Interviewer: The target is the actinobacterial type of integration host factor, from the Terrabacteria group, with this sequence: MPAPTMTPEQRQAALDKAREVRSKRSELTKKIQMDVKKPVDVLKHVDDPIVGRMKVKTFINAVPGYGKVKAEKLMDELGIQESRRLQGLGSRQMEGLKNALK

The starting minibinder is: SGREMIRALKREFRTFNRLVAEQFEGPDADDLADAVYALIEMQASEYPPEAARRLYAELSSIDFADEREFERALRRVFLGQ

Structure prediction before any mutation:
């Protein structure tokens, strides 16, 4: 299988997309922080790349009442490594996260 | 070939790491990850069947600051390692 080559235009498009995704993720975290969106409702949409590609740590830190220490404790309790993204959670980990954030 | 794909994707990874550091607010592993995901999405039709889906799954647990983790994910997808 030949390796694809990326044009300068395609590379710039990827960078533009990355900026767009960052902006949309920031808006989502704001809604979680402001209690406009409930964390368990957001977790229903891990098939959406904006949600699924968010780091678990970033997601938990957006939840009201979850500062850095409490978020790290929850992740340790659930066996979730620091670099893990929401779409990478196993079913037991996802269930535990939903239960903690109810 | 799978090795050629890995070499190409590693080259793009390094290029995006540099471009993010230069064009964004400095180096950032999450910005790099988003750029790499966009690259993969744009090139998915050129990959073997289901390779893009498998790659998305493998990348969901790596630290994008560590190129070795990225390469290991590529090897699992394109070489079965």
């Amino acid at each position: 299988m030949p390796a694809p080559t990326m044009t300068p235009e395609q590379r710039q498009a990827a960078l533009d997309k990355a900026r767009e995704v960052r902006s949309k993720r920031s808006e989502l975290t704001k809604k979680i922080q402001m209690d406009v969106k409930k964390p368990v409702d957001v977790l229903k949409h891990v098939d959406d790349p904006i949600v699924g590609r968010m780091k678990v740590k970033t997601f938990i830190n957006a939840v009201p009442g979850y500062g850095k220490v409490k978020a790290e404790k929850l992740m340790d309790e659930l066996g979730i490594q620091e670099s893990r993204r929401l779409q990478g959670l196993g079913s037991r980990q996802m269930e535990g996260l939903k239960n903690a954030l109810k | 070939s799978g090795r050629e794909m890995i070499r190409a994707l590693k080259r793009e990874f390094r290029t995006f790491n540099r471009l993010v550091a230069e064009q964004f607010e400095g180096p950032d592993a999450d910005d790099l990850a988003d750029a790499v995901y966009a690259l993969i999405e744009m090139q998915a039709s050129e990959y073997p069947p289901e390779a893009a889906r498998r790659l998305y799954a493998e990348l969901s647990s790596i630290d994008f600051a560590d190129e070795r983790e990225f390469e290991r994910a590529l090897r699992r997808v394109f070489l079965g390692q």

Designer: All the structures and binding effects here are computed, and none is measured.

Interviewer: The binder's Met42, in helix 2, rests against the target's Met6, Gln10 and Ala14. How would Met42→Val change engagement?

Designer: It weakens predicted engagement. Valine keeps the target's Met6 and Gln10 but loses Ala14, probably because it is too short to fill the space.

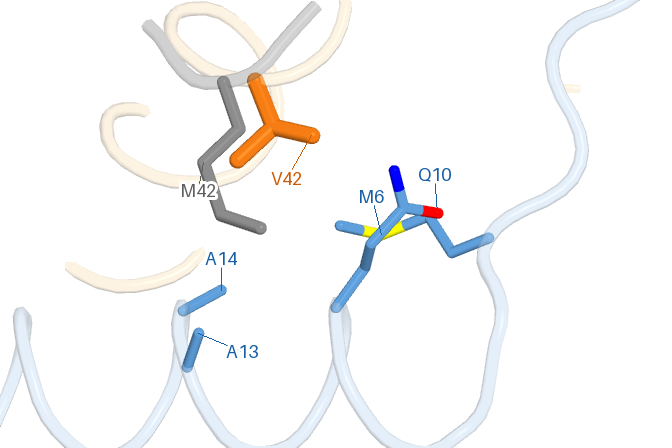
Met42→Val beside target Met6, Gln10 and Ala14, with the old side chain gray, the new one orange and target residues blue. Here and below, any dashes link polar atoms that lie close in one sampled model; the description keeps to bonds found in a majority of the models.

Interviewer: In what direction, if any, would Met42→Ile move binding?

Designer: Predicted binding stays about level. Isoleucine gives up the target's Met6 but meets Gln10, Ala13 and Ala14, so one carbon more than valine seems enough. We keep methionine.

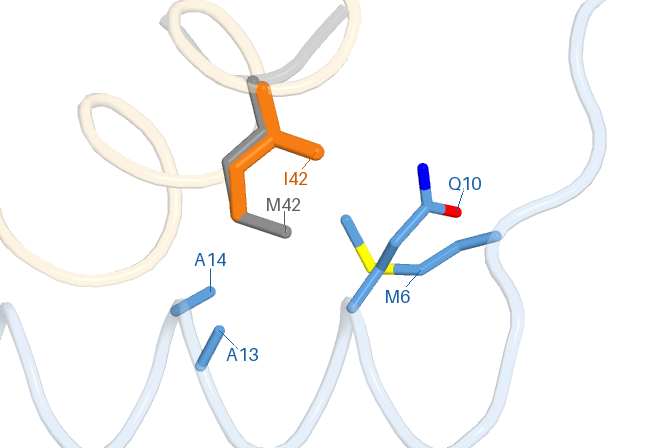
Met42→Ile with target Met6, Gln10, Ala13 and Ala14.

Interviewer: In binder helix 1, Met5 lies against the target's Ala3 and Pro4, and Gln23 makes a backbone hydrogen bond with its Arg19. Is Met5→Phe/Gln23→Arg worth keeping?

Designer: No, predicted binding declines sharply. The complex has no reliable modelled arrangement, so I can't describe new contacts or blame either swap.

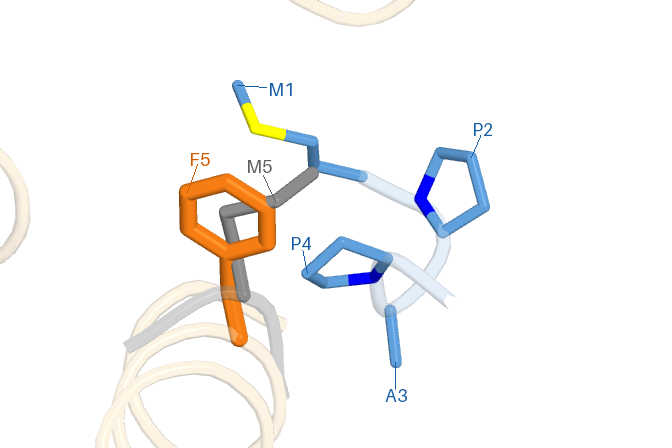
Met5→Phe near target Met1, Pro2, Ala3 and Pro4.

Interviewer: Binder loop residue Phe24 covers the target's Leu15 and Arg19. Ser61, in helix 3, touches its Arg84 and makes backbone hydrogen bonds with Gln81 and Ser83. What does Phe24→Ser/Ser61→Asp do to engagement?

Designer: It greatly weakens modelled engagement. Ser24 finds no lasting contact, while Asp61 trades the hydrogen bonds for a salt bridge with the target's Arg84. Losing the aromatic cover could be costly, but so could losing those bonds.

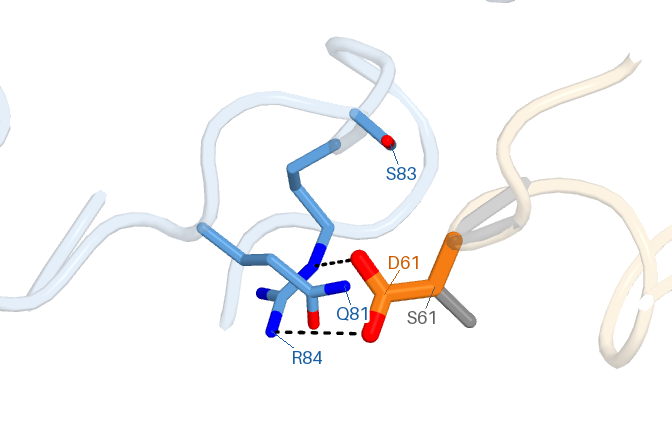
Ser61→Asp with target Gln81, Ser83 and Arg84.

Interviewer: The binder's Ala8, in helix 1, only grazes the target's Ala3 and Pro4. Where would Ala8→Val take binding?

Designer: Hardly anywhere, by prediction. Valine settles against the target's Ala3, while the binder's Met42 loses the target's Met6. The small gain and loss may cancel.

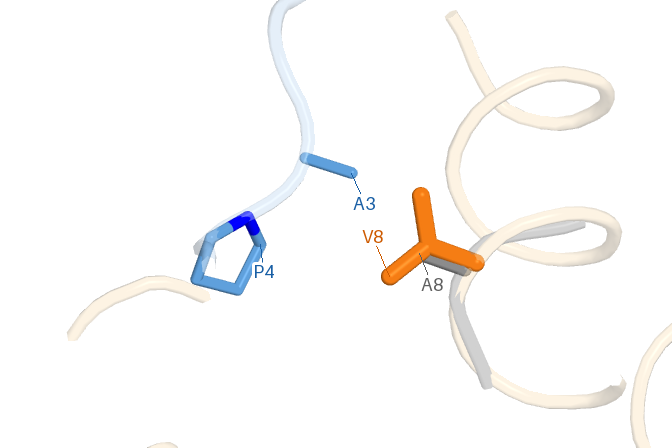
Ala8→Val with target Ala3 and Pro4.

Interviewer: The binder's Tyr47, in a loop, brushes the target's Pro4. Ser60, in helix 3, bonds backbone to backbone with its Arg85 and touches Gln87. Would Tyr47→Trp/Ser60→Arg be worth adopting?

Designer: No, expected binding falls a long way. Trp47 reaches the target's Met1 and Arg60 bonds to its Gln87 backbone, but Arg85 loses both the backbone bond and its contact with the binder's Phe64. A long cation may sit poorly beside that arginine, though tryptophan could contribute too.

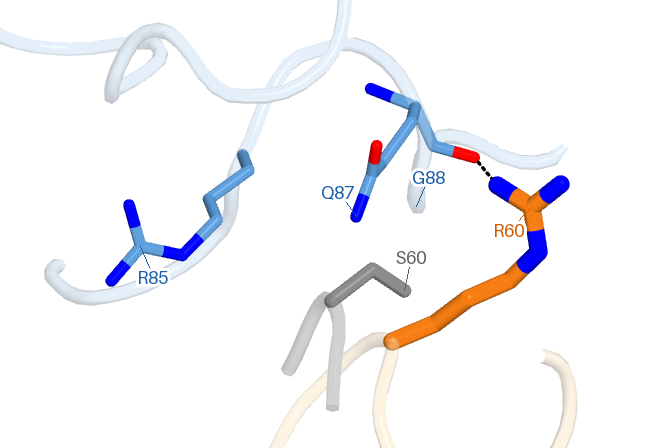
Ser60→Arg with target Arg85, Gln87 and Gly88.

Interviewer: Phe16, in binder helix 1, nestles among the target's Met6, Arg11, Ala14 and Leu15. Ala33, in helix 2, skims its Arg85. How does Phe16→Leu/Ala33→Ile affect engagement?

Designer: Predicted engagement weakens. Leu16 retains only the target's Leu15, and Ile33 still just skims Arg85. Leucine may lack the reach to span this patch, although the swaps aren't separated.

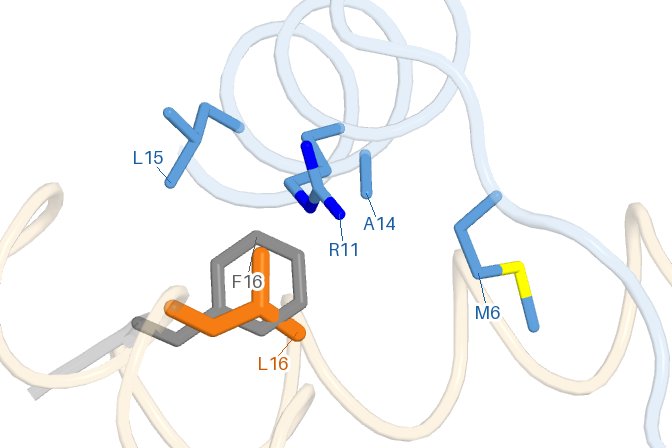
Phe16→Leu with target Met6, Arg11, Ala14 and Leu15.

Interviewer: In binder helix 2, Ala35 lightly touches the target's Ala14, Leu15 and Ala18, and Glu41 its Arg53. Which way does Ala35→Leu/Glu41→Asp move binding?

Designer: Steeply downward, in the prediction. Leu35 presses on the target's Leu15 and Ala18, and Asp41 forms a salt bridge with Arg53. However, the binder's Phe16 loses Leu15, so the larger leucine may be displacing a useful neighbor.

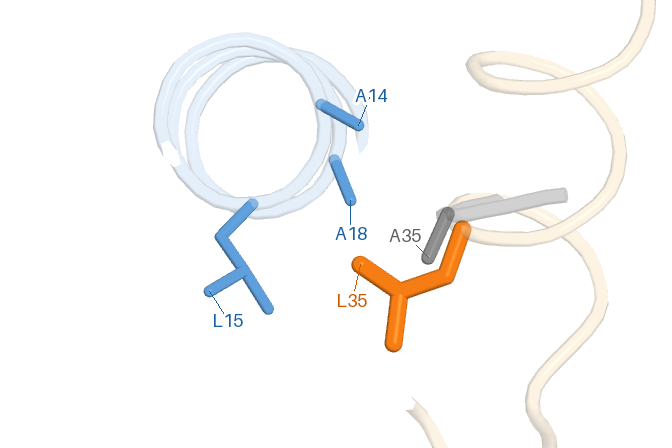
Ala35→Leu with target Ala14, Leu15 and Ala18.

Interviewer: On the same helix, Asp34 touches the target's Ala18 and Val21 and forms a salt bridge with Arg25, while Glu46 rests on its Pro4. Is Asp34→Asn/Glu46→Gln worth keeping?

Designer: Yes, predicted binding improves, and this becomes the running best. Both amides keep the packing, and Asn34 now hydrogen-bonds to the target's Arg25. Neutral groups cost less to strip of water, which may help beside nonpolar residues, but neither swap can claim the credit alone.

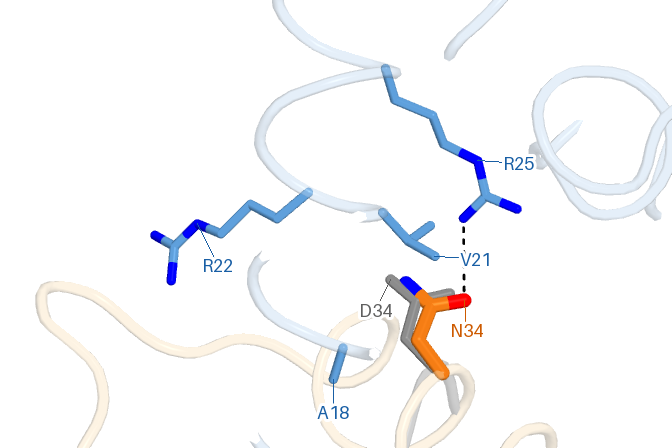
Asp34→Asn with target Ala18, Val21, Arg22 and Arg25.

Interviewer: In that design, the binder's Tyr47 has no stable target contact. How would Tyr47→Phe change engagement?

Designer: Computed engagement is essentially unchanged. Phenylalanine makes no stable contact either, so the hydroxyl appears unimportant for binding.

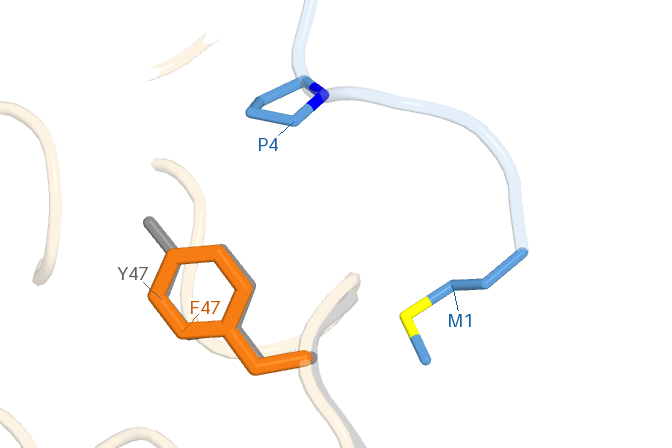
Tyr47→Phe near target Met1 and Pro4.

Interviewer: Back to the binder's Phe16, amid the target's Met6, Arg11, Ala14 and Leu15. Does Phe16→Arg shift binding?

Designer: Far downward, as modelled, with no trustworthy placement of the binder. Presumably a positive charge is unwelcome in a largely nonpolar patch bordered by the target's Arg11.

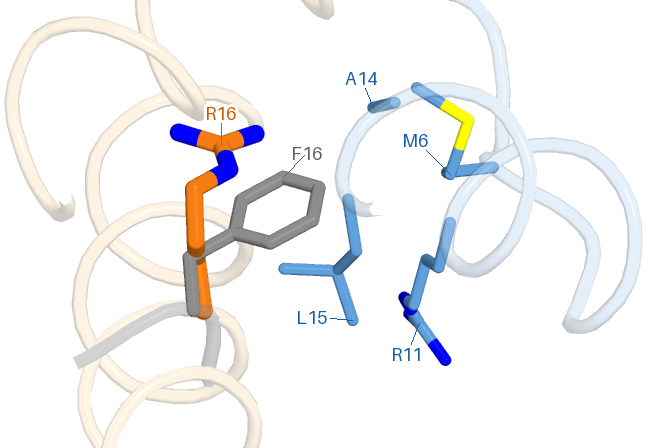
Phe16→Arg with target Met6, Arg11, Ala14 and Leu15.

Interviewer: Gln43, in binder helix 2, leans on the target's Pro4. Would you keep Gln43→Glu?

Designer: No, predicted binding declines. Glutamate still touches Pro4, and the distant binder Ser61 loses the target's Arg84. The contacts explain little, but a charge without a partner beside proline is a plausible cost.

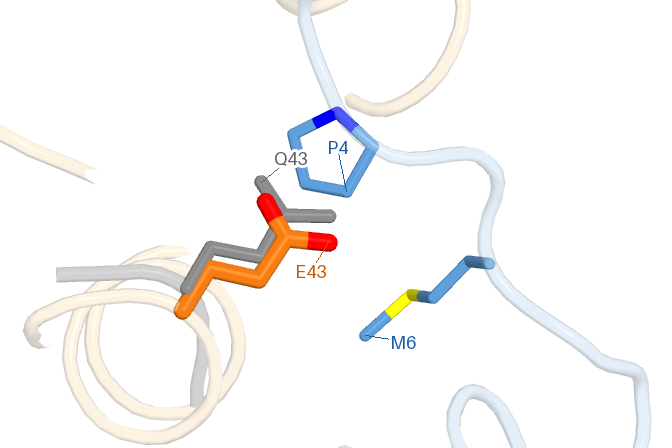
Gln43→Glu with target Pro4 and Met6.

Interviewer: The binder's Ala8 is at the fringe of the target's Ala3, and Leu59, in helix 3, at the fringe of its Arg85. What happens to engagement with Ala8→Glu/Leu59→Ile?

Designer: It is predicted to weaken greatly. Glu8 meets the target's Ala3 and Ile59 stays marginal, while the binder's Phe64 loses Arg85. An unpaired charge or a beta-branched residue unsettling helix 3 could be responsible.

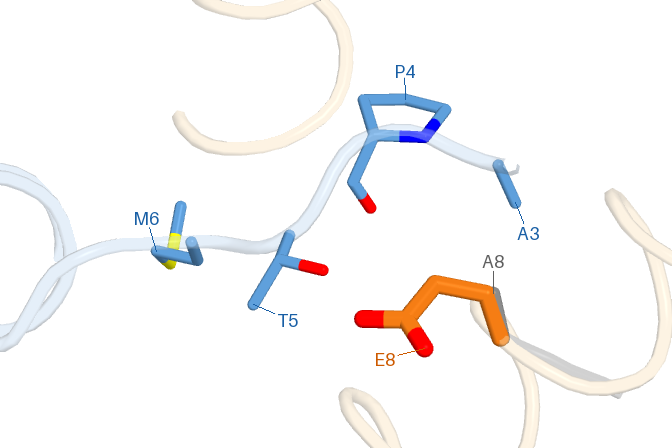
Ala8→Glu with target Ala3, Pro4, Thr5 and Met6.

Interviewer: The binder's Ser1 bonds backbone to backbone with the target's Met1, and Leu39, in helix 2, contacts its Met6. Which way would Ser1→Ile/Leu39→Phe send binding?

Designer: Sharply down, by prediction. Ile1 loses the bond and scarcely meets Met1, while Phe39 still contacts Met6. The ring might crowd the interface, but these contacts don't account for so large a drop.

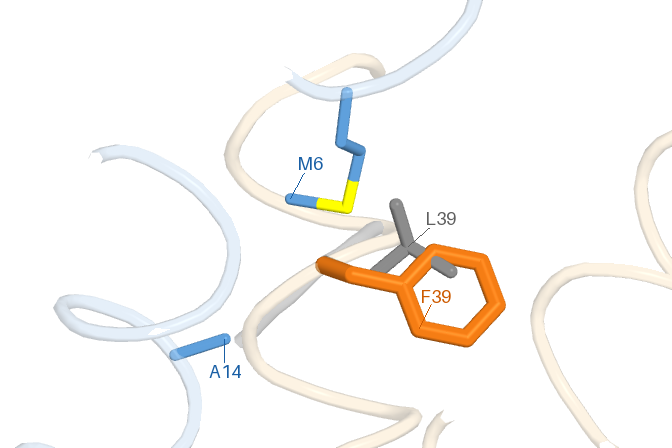
Leu39→Phe with target Met6 and Ala14.

Interviewer: The binder's Ala33 grazes the target's Arg85, and Ser60 holds that residue's backbone. Is Ala33→Trp/Ser60→Tyr worth adopting?

Designer: No, modelled binding is much poorer. Both rings lie against the target's Arg53 and Arg85, and Tyr60 hydrogen-bonds to Gln87. Yet the backbone bond and the binder's Phe64 contact with Arg85 vanish, as they do with Arg60. Bulk here may disrupt a close fit, though both variants carry a second swap.

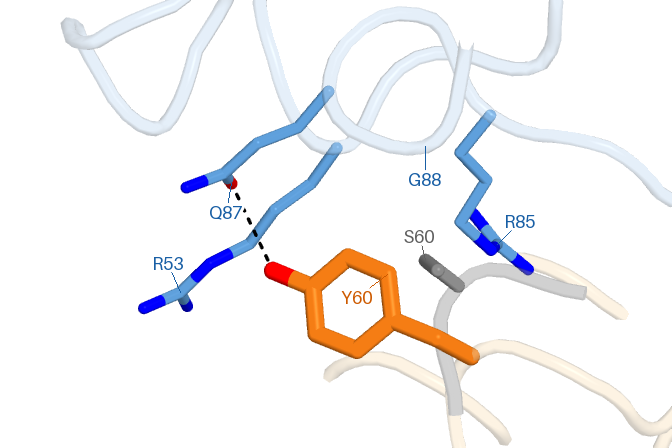
Ser60→Tyr with target Arg53, Arg85, Gln87 and Gly88.

Interviewer: How would Phe16→Met change the binder's engagement with the target's Met6, Arg11, Ala14 and Leu15 patch?

Designer: Predicted engagement stays much the same. Methionine keeps all but Met6, which the binder's Gln43 now touches. Set beside leucine and arginine, this suggests that nonpolar reach matters more than aromaticity. Phenylalanine stays.

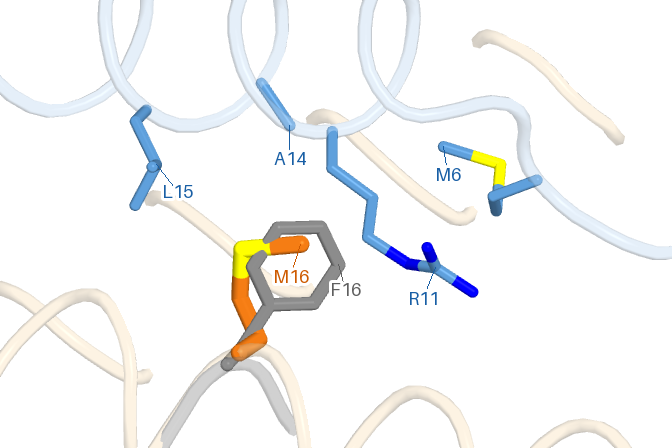
Phe16→Met with target Met6, Arg11, Ala14 and Leu15.

Interviewer: In binder helix 2, Asp31 forms a salt bridge with the target's Arg22, and Gln46 rests on its Pro4. Does Asp31→Leu/Gln46→Arg move binding?

Designer: Not appreciably, in the prediction. Leu31 lies along the target's Ala18, Arg19 and Arg22, and Arg46 keeps Pro4. The binder's Asp28 takes over the bridge to Arg22, which may compensate. The running best stands.

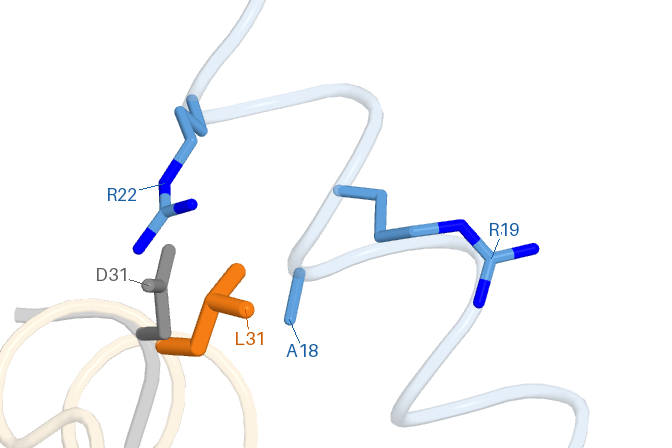
Asp31→Leu with target Ala18, Arg19 and Arg22.

Interviewer: The binder's Gln23 now only brushes the target's Gln12, Leu15 and Arg19. Would Gln23→Arg alone be worth keeping?

Designer: Yes, predicted binding improves, giving a new running best. Arginine hydrogen-bonds to the target's Gln12, probably thanks to its length, and the binder's Glu25 gains salt bridges with Arg19 and Arg22. That points to Phe5 as the trouble in the earlier pairing, although the background differs.

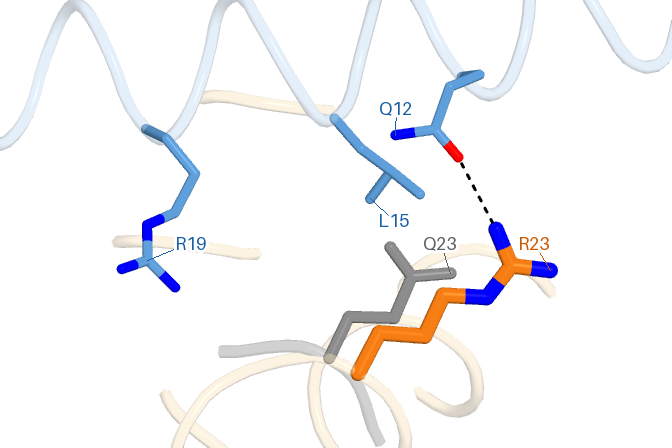
Gln23→Arg with target Gln12, Leu15 and Arg19.

Interviewer: Which design is best overall?

Designer: The one carrying Gln23→Arg/Asp34→Asn/Glu46→Gln, which has a confidently modelled interface and is predicted to bind better than the start: SGREMIRALKREFRTFNRLVAERFEGPDADDLANAVYALIEMQASQYPPEAARRLYAELSSIDFADEREFERALRRVFLGQ

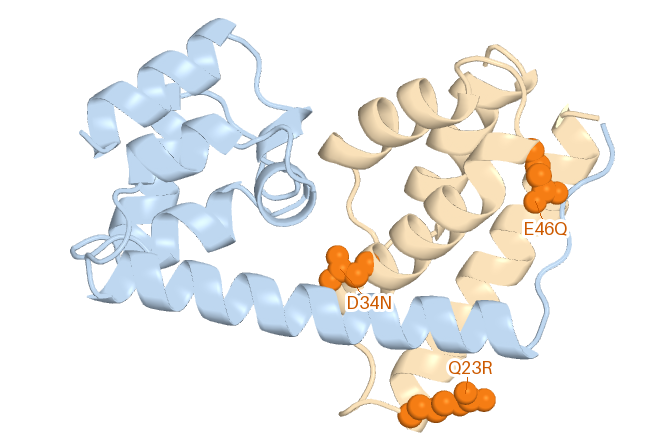
The whole final complex, with the target pale blue, the binder pale orange and side chains that differ from the start as orange spheres.

Interviewer: What does this target want from a binder?

Designer: The predictions favor nonpolar cover along the target's stretch from Met6 to Arg19, supplied by the binder's Phe16, Leu19, Phe24, Ala38, Leu39 and Met42. Position 16 suits phenylalanine or methionine, and position 42 methionine or isoleucine.

Around that, they favor polar partners: the binder's Arg23 for the target's Gln12, Asn34 for Arg25, and the acidic Glu12, Glu25, Asp30, Asp31 and Glu41 for its arginines and Lys55. Small serines at binder positions 60 and 61 appear to suit backbone bonding with the target's loop from Gln81 to Arg85, with the binder's Phe64 against Arg85.

They disfavor arginine at binder position 16, valine at 42 and glutamate at 43. Less certainly, since those swaps come in pairs, they argue against extra bulk at 5, 35 and 60 and a small residue at 24. New contacts often bring no predicted gain when they displace existing ones.